The surface covered by this antibody Fv, on a bacterial DUF2703 domain-containing protein, consists of a strand and the loop that follows it, bordered by a neighbouring strand, a second loop and short stretches of helix. Every structure and outcome described here is computed, with effects on binding judged by scoring modelled complexes, and none has been measured.

Target sequence: MRLEIVWQRLTVGGGTCERCGDTGRSVREAAAELDRQLAPRGIAVRLEEKAVAPFAVAESNRVFLNGRALEDILGAEVLMNGCPSCGELLGAATDCRALRLEGRVYEALPAEFIVRAGLAEAERILAGR

Starting design: VH: EVQLVESGGGLVQPGGSLRLSCAASGFTVSNDIVSWVRQAPGKGLEWVSVIDGVGSTAYADSVKGRFTISRHNSKNTLYLQMNSLRAEDTAVYYCARGGFWFDVWGQGTTVTVSS VL: DIVMTQSPSFLSASVGDRVTITCRASQGIGKILAWYQQKPGKAPKLLIYAASKLQSGVPSRFSGSGSGTEFTLTISSLQPEDFATYYCQQFDYDLGPTFGQGTKLEIK

In silico complex, binder last:
């Protein structure tokens, strides 16, 4: 049984914008924590980091767990707001994704939300649903 | 070491078809941004097509509808299917990695479209 | 389309010279500009990205500057291996990248 985490982000010369970089640290932390909790339960955790090209910047900074969007797993609302760091990379005013969850807006995803989504997906797998 | 190696070039008649391959090593094609860029004899560089890590594709207007970029993930290989070839498609075709700028290039493969 | 115009198209210089190549964009592109070196029969090699950042492994005699519509590549002391054709390149979201027509740098 496997939990596949995909983090996709705008990629420029092997790096990304500041907002995406903060999410990337969270994703790596969350993957390690999920592996620690789920390996004893027979679930292997895999993390793939995928590059998004500039023409598809609206798809930047998304997280999927076994193909399900993190926002759908958690019931979060997707917002678009001003994103200076991607604007600098792209040479144009740019809006980036943010999530509203539990009344707060997060421009970079905290590791705790990614762990929460991963545990929810793991329970789905174990239940056979 | 990161490398890209193109193959599949050759001589083809106008209206014909050809498929180019680009074998990658040192990185995973399905997780990165890879493009085809061509150079006609004695001319400058022209971008042709791109595919990114999530499968999004784009094409130059000059090839749109005739060329298709794709990849085979287990072979770590990028493809360019070229249909309805024209004399102006004659060029050296490079595969290249990068989102805004191309930090890795292959050696190129030559396509000649001539009757 | 964003047209990239290089100046000069041909440049003749001696080893040890300071060389400057100019690239002009038909509209503002911020700092989304790269410079490439290409030798006959070889693939291009990335020199400068983001207008002014030196690619890993490229000698420090190469430098780039500019933003908006005007950009320069400078070679501070020309070496024998620097005789090549140089291209600038911008990136547009909708149209993809476009390259300048090239500047051929020859031995005087």
């Amino acid at each position: 049984m496997r939990l596949e985490i995909v983090w996709q982000r705008l990629t420029v010369g092997g790096g990304t914008c500041e907002r995406c970089g903060d999410t990337g640290r969270s994703v790596r932390e969350a993957a390690a924590e999920l592996d620690r909790q789920l390996a004893p339960r027979g679930i292997a955790v895999r993390l793939e980091e995928k590059a998004v090209a500039p023409f598809a910047v609206a798809e930047s900074n998304r997280v999927f767990l076994n193909g399900r969007a993190l926002e759908d797993i958690l019931g979060a609302e997707v917002l678009m707001n001003g994103c200076p760091s991607c604007g600098e990379l792209l040479g144009a005013a740019t809006d980036c994704r943010a999530l509203r969850l539990e009344g707060r807006v997060y421009e970079a995803l905290p590791a705790e939300f990614i762990v929460r989504a991963g545990l929810a997906e793991a329970e789905r797998i174990l239940a056979g649903r | 070491e990161v490398q890209l190696v193109e193959s599949g070039g050759g001589l083809v008649q106008p209206g014909g078809s050809l498929r180019l391959s680009c074998a990658a090593s040192g990185f995973t094609v399905s997780n990165d941004i890879v493009s085809w860029v061509r150079q006609a004899p004695g001319k400058g560089l022209e971008w042709v097509s791109v595919i990114d890590g999530v499968g999004s594709t784009a094409y130059a207007d000059s090839v749109k509808g005739r060329f298709t970029i794709s990849r085979h993930n287990s072979k770590n290989t990028l493809y360019l299917q070229m249909n309805s070839l024209r004399a102006e498609d004659t060029a050296v075709y490079y595969c290249a990695r990068g989102g805004f700028w191309f930090d890795v290039w292959g050696q190129g493969t030559t396509v000649t479209v001539s009757s | 389309d964003i047209v990239m115009t290089q100046s000069p198209s041909f440049l003749s210089a001696s080893v040890g010279d300071r060389v400057t190549i100019t690239c002009r964009a038909s509209q503002g592109i911020g700092k989304i500009l790269a410079w490439y070196q290409q030798k006959p029969g070889k693939a291009p090699k990335l020199l400068i990205y983001a207008a002014s950042k030196l690619q890993s492994g490229v000698p420090s005699r190469f430098s780039g500057s500019g933003s908006g519509t005007e950009f320069t590549l400078t070679i501070s002391s020309l070496q024998p291996e620097d005789f090549a054709t140089y291209y600038c390149q911008q990136f547009d979201y909708d149209l993809g990248p476009t390259f300048g027509q090239g500047t051929k740098l020859e031995i005087k």

Numbering runs sequentially along each chain. Binder residues are marked VH or VL, and unmarked residues belong to the target. At the start, CDR-H1 and CDR-H2 lie along the strand and loop from E48 to F55, while CDR-H3 and the VL loops cover V12, P54 and L90. Each trial modifies the current lead, initially the starting design, and is compared with it.

## Trial 1: VH D52L

VH D52, in CDR-H2, packs against V52 and A53 and hydrogen bonds to the A53 backbone. Replacing it with leucine is predicted to be severely damaging, and the starting design is kept.

The variant cannot be placed reliably on the target. Leucine resembles aspartate in shape but has no side-chain oxygen, so it probably leaves a backbone group of the target loop without a partner.

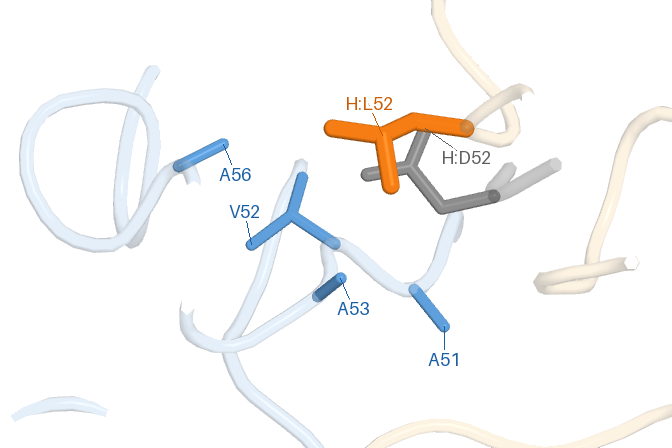
VH D52L near A51, V52, A53 and A56, with the old side chain gray, the new one orange and target residues blue. Each close-up shows one of several predicted models, with close polar atoms joined by dashes; only those that persist from model to model count as bonds in the text.

## Trial 2: VH T57I and VL F91V

VH T57, in CDR-H2, only grazes F55, and VL F91, in CDR-L3, rests against P54. With isoleucine and valine in their places, the design scores above the start and becomes the current lead.

VH I57 remains at the fringe of F55, VL V91 makes no consistent contact, and VH I33 loses its packing with V52. These contacts do not explain the gain, and neither mutation can be credited alone.

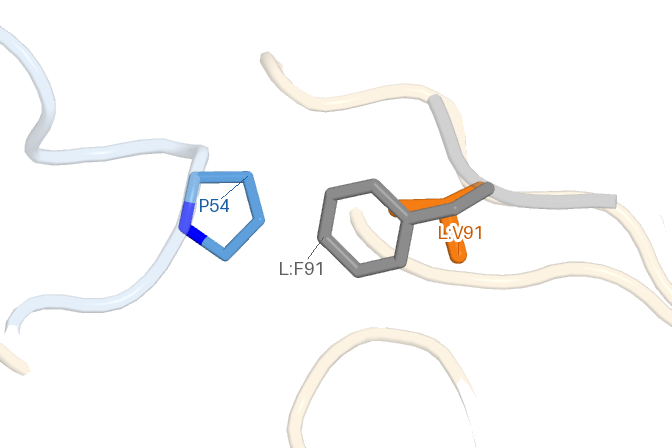
VL F91V beside P54.

## Trial 3: VH F100Y and VL Y93L

VH F100, in CDR-H3, lies against the nonpolar V12, P54 and L90, while VL Y93, in CDR-L3, shares P54. The pair of mutations is predicted to be advantageous, and both are carried forward.

VH Y100 keeps the same packing partners, VL L93 only brushes P54 and L90, and VH I33 now reaches T11. Tyrosine preserves the ring that suits this patch and adds a hydroxyl, while leucine may relieve crowding nearby, but their contributions cannot be separated.

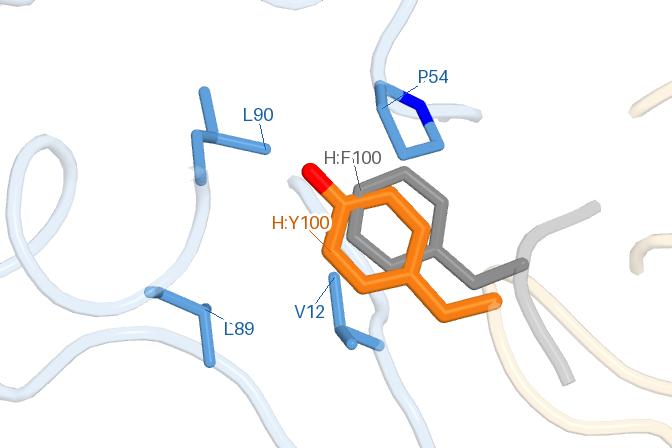
VH F100Y among V12, P54, L89 and L90.

## Trial 4: VH V54I

VH V54, in CDR-H2, sits against Q8, K50 and V52. The isoleucine variant is expected to be a stronger binder and takes over as the current lead.

VH I54 retains those neighbours and extends to E59. Its extra carbon probably fills the site more completely, since even polar residues such as lysine and glutamate offer nonpolar stems to pack against. In this lead, VH Y100 also hydrogen bonds to the L90 backbone.

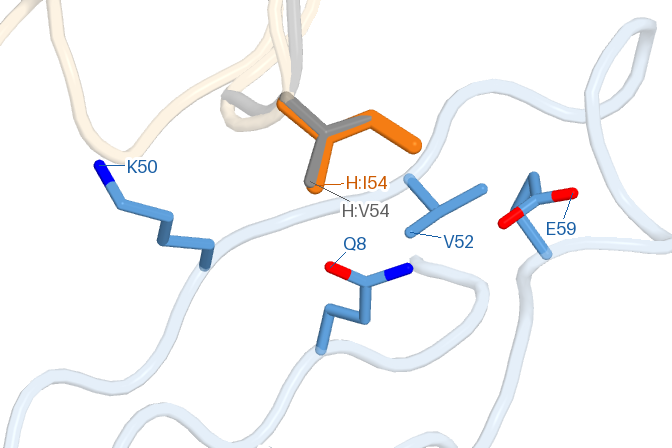
VH V54I with Q8, K50, V52 and E59.

## Trial 5: VH D32L

VH D32, in CDR-H1, makes only marginal contact with A51. With leucine here, the design scores far below the current lead and is discarded.

No dependable binding arrangement emerges, which so slight a contact cannot explain. The aspartate may instead help shape CDR-H1, where the flanking VH N31 and VH I33 both engage the target.

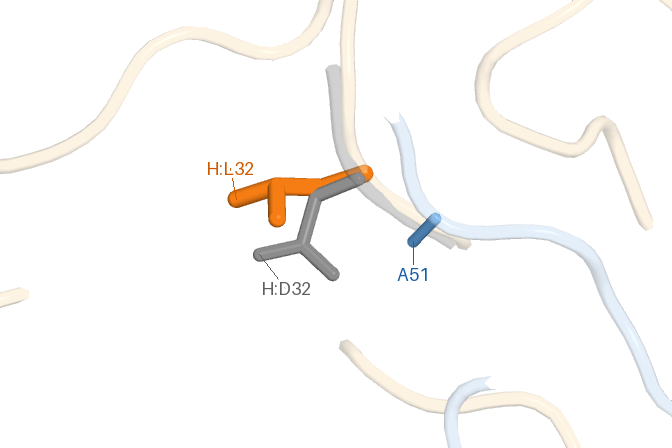
VH D32L near A51, with the variant overlaid on the earlier design's pose.

## Trial 6: VH I33V and VH I54V

VH I33, in CDR-H1, spans T11, A51, V52 and A53, while VH I54 meets Q8, K50, V52 and E59. Shortening both to valine gives a design that is far inferior by the score, so the isoleucines stay.

VH V33 loses T11 and V52, and VH V54 loses E59. The VH Y100 hydrogen bond to L90 and the packing of VL I32 on G91 also disappear. VH N31 gains a hydrogen bond to E48 and VL V91 meets P54, evidently without compensating. Reversing trial 4 should cost something in itself, and poorer filling at VH 33 probably adds to the loss.

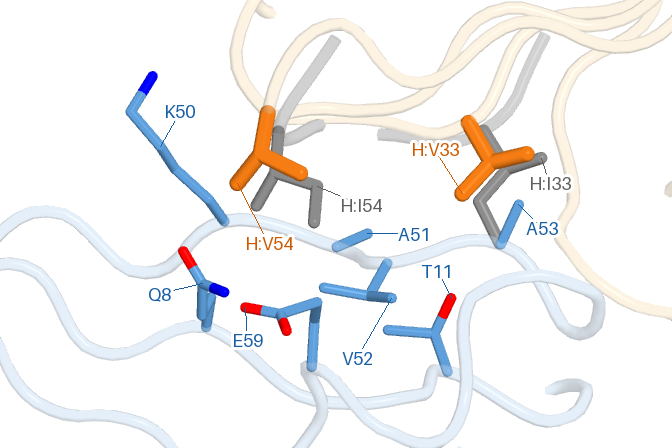
VH I54V and VH I33V with Q8, T11, K50, A51, V52, A53 and E59.

## Trial 7: VH G53P

VH G53, in CDR-H2, uses its backbone to hydrogen bond with K50 and with the backbone of A51. Proline is expected to make a much weaker binder and is not adopted.

VH P53 packs against K50 and A51 but forms neither bond. VH S30 and VH N31 also lose their bonds to K50, and VH I33 loses T11. Proline has no backbone NH and adds a rigid ring, which likely disrupts the close approach of both loops to the strand.

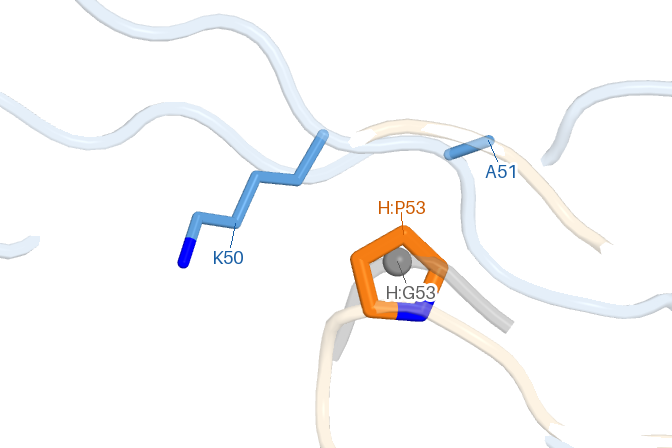
VH G53P beside K50 and A51.

## Trial 8: VH D32E and VH D52S

VH D32 lies at the edge of A51, and VH D52 contacts V52 and bonds to the A53 backbone. Changing them to glutamate and serine is predicted to be highly damaging, leaving the current lead in place.

The modelled complex is too uncertain to read contacts from. Serine may be too short to replace the aspartate's bond, although this trial alone cannot divide the blame.

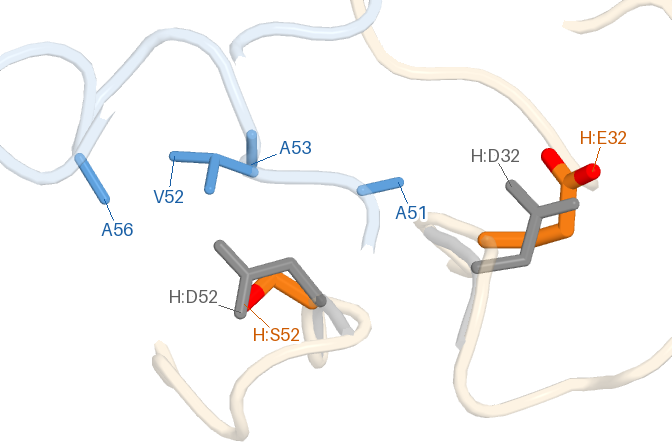
VH D52S and VH D32E near A51, V52, A53 and A56, overlaid on the earlier design's pose.

## Trial 9: VH I54T and VL I32L

VH I54 occupies the site formed by Q8, K50, V52 and E59, while VL I32, in CDR-L1, covers L90 and G91. The double mutant scores well below the current lead, by a large margin, and is dropped.

VH T54 keeps only Q8, and VL L32 only L90. VH I33 loses T11, and VH Y100 loses its bond to L90. A smaller, polar threonine plausibly underfills its site, though leucine's different branching may also contribute.

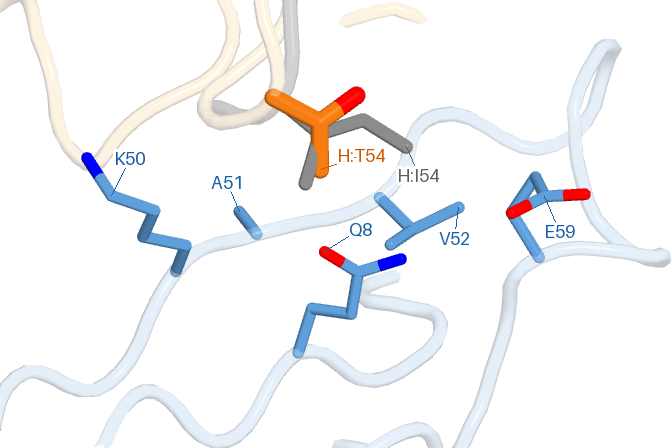
VH I54T with Q8, K50, A51, V52 and E59.

## Trial 10: VH D32I and VH Y100S

VH D32 skims A51, whereas VH Y100 packs with V12, P54 and L90 and bonds to the L90 backbone. With isoleucine and serine substituted, a far weaker binder is expected, and neither is retained.

The prediction yields no trustworthy pose. Serine lacks the ring and reach of tyrosine, but trial 5 suggests that a nonpolar residue at VH 32 could be enough to cause this result.

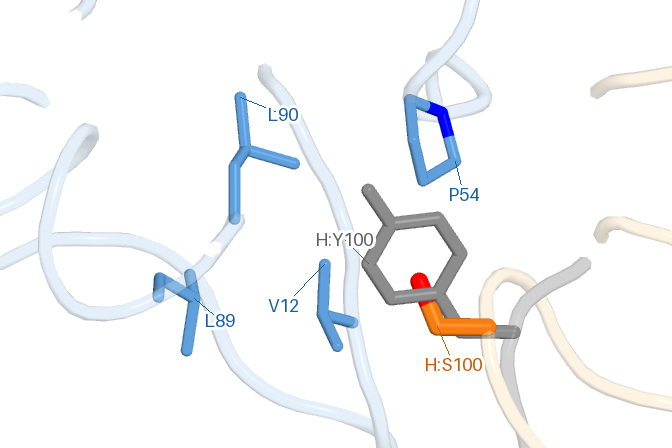
VH Y100S near V12, P54, L89 and L90, overlaid on the earlier design's pose.

## Trial 11: VH D32E and VL I32E

VH D32 has its light contact with A51, and VL I32 lies over L90 and G91. Glutamate at both positions is inferior by the score, so the current lead stands.

VH E32 still grazes A51, while VL E32 keeps L90 but loses G91. A charged group may suit this nonpolar spot poorly, though either mutation could be responsible. Since a pose survives with VH D32E here, VH D52S becomes the likelier cause of its loss in trial 8.

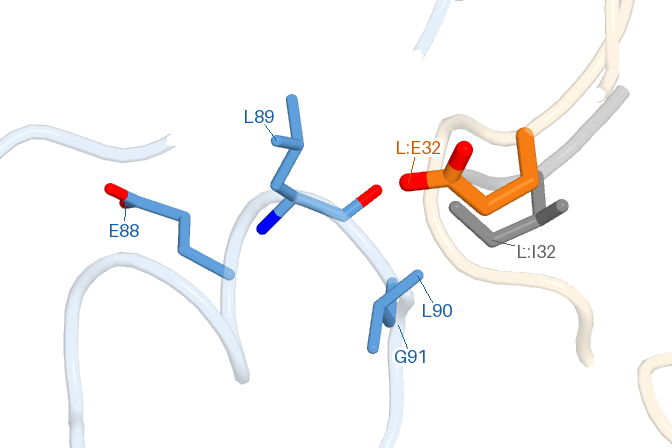
VL I32E beside E88, L89, L90 and G91.

## Trial 12: VH D52E and VL L93S

VH D52 packs on V52 and A53 and bonds to the latter's backbone, while VL L93 now rests on P54. These mutations are predicted to be strongly damaging together and are rejected.

No reliable complex is obtained. Glutamate keeps the charge but carries it farther out, so, taken with trials 1 and 8, the result suggests that both length and chemistry matter at VH 52. Loss of nonpolar bulk at VL 93 may contribute too.

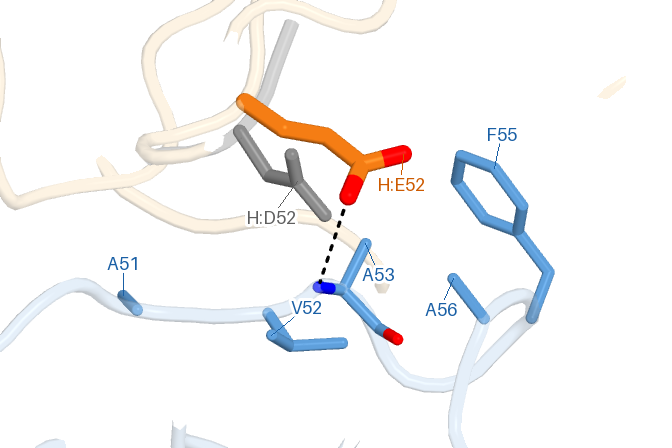
VH D52E with A51, V52, A53, F55 and A56.

## Trial 13: VH D32M and VH S56Y

VH D32 sits just within reach of A51, and VH S56, in CDR-H2, lies against F55. The methionine and tyrosine variant scores far below the current lead and goes no further.

Its position on the target is unresolved. Tyrosine might crowd F55, but every variant with a nonpolar residue at VH 32 has lost its pose, so the effect of the ring remains unknown.

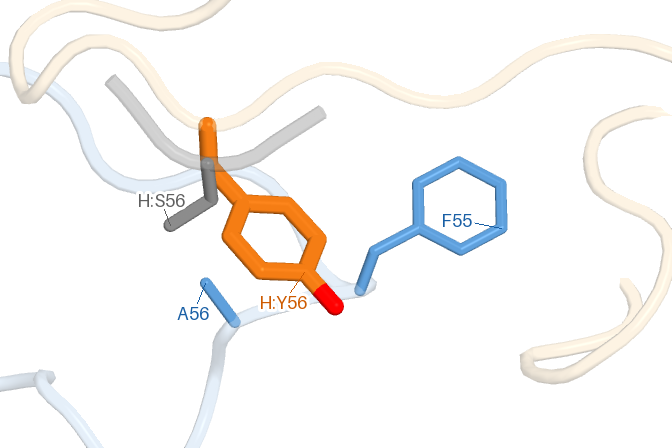
VH S56Y beside F55 and A56.

## Trial 14: VH S30N and VH S56D

VH S30, in CDR-H1, hydrogen bonds to K50 through its backbone, and VH S56 packs against F55. Asparagine and aspartate here are expected to give a weaker binder, and the current lead is unchanged.

VH N30 preserves the backbone bond, and VH D56 touches A56 as well as F55. The contacts alone do not account for the decline, although placing a charge against nonpolar residues may carry a desolvation cost.

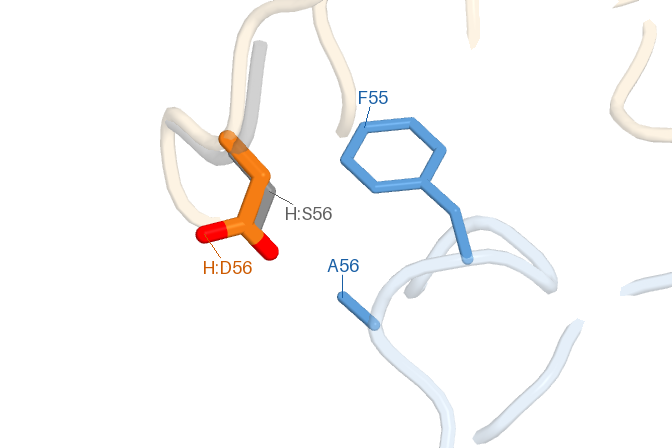
VH S56D beside F55 and A56.

## What the target wants from a binder

The best design overall is the one from trial 4, carrying VH V54I, T57I and F100Y with VL F91V and Y93L. It scores far above the start, and its interface is predicted with confidence.

Final design: VH: EVQLVESGGGLVQPGGSLRLSCAASGFTVSNDIVSWVRQAPGKGLEWVSVIDGIGSIAYADSVKGRFTISRHNSKNTLYLQMNSLRAEDTAVYYCARGGYWFDVWGQGTTVTVSS VL: DIVMTQSPSFLSASVGDRVTITCRASQGIGKILAWYQQKPGKAPKLLIYAASKLQSGVPSRFSGSGSGTEFTLTISSLQPEDFATYYCQQVDLDLGPTFGQGTKLEIK

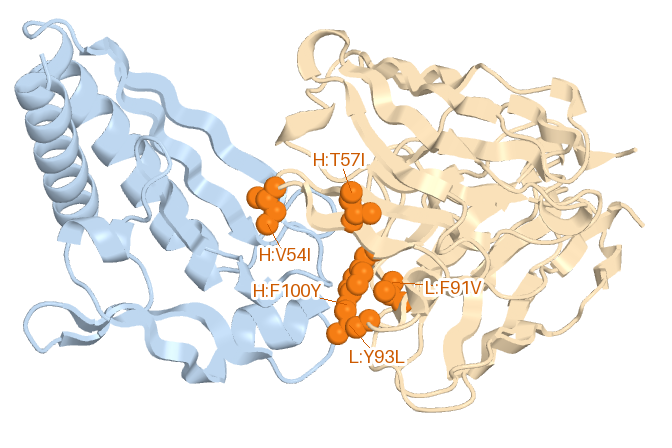
The final complex, with the target pale blue, the binder pale orange and side chains that differ from the start as orange spheres.

The predictions favor a close hydrogen-bonded fit along K50 to A53, made by VH S30, N31, D52 and G53. They support keeping glycine at VH 53 and aspartate at VH 52, as well as aspartate at VH 32 despite its minimal contact.

Around this polar core, they favor well-fitted nonpolar side chains: isoleucine at VH 33 and VH 54, and an aromatic ring at VH 100 against V12, P54 and L90. In the best model, VH W101 adds cover on V12, VL L93 on P54 and VL I32 on L90 and G91, while the small VH V50, S56 and A58 accommodate F55.

The changes to avoid, according to the predictions, are proline at VH 53, nonpolar residues at VH 32 and replacement of VH D52. With less certainty, because the mutations came in pairs, they also argue against shrinking VH I33, I54 or Y100 and against placing acidic side chains beside F55 or L90.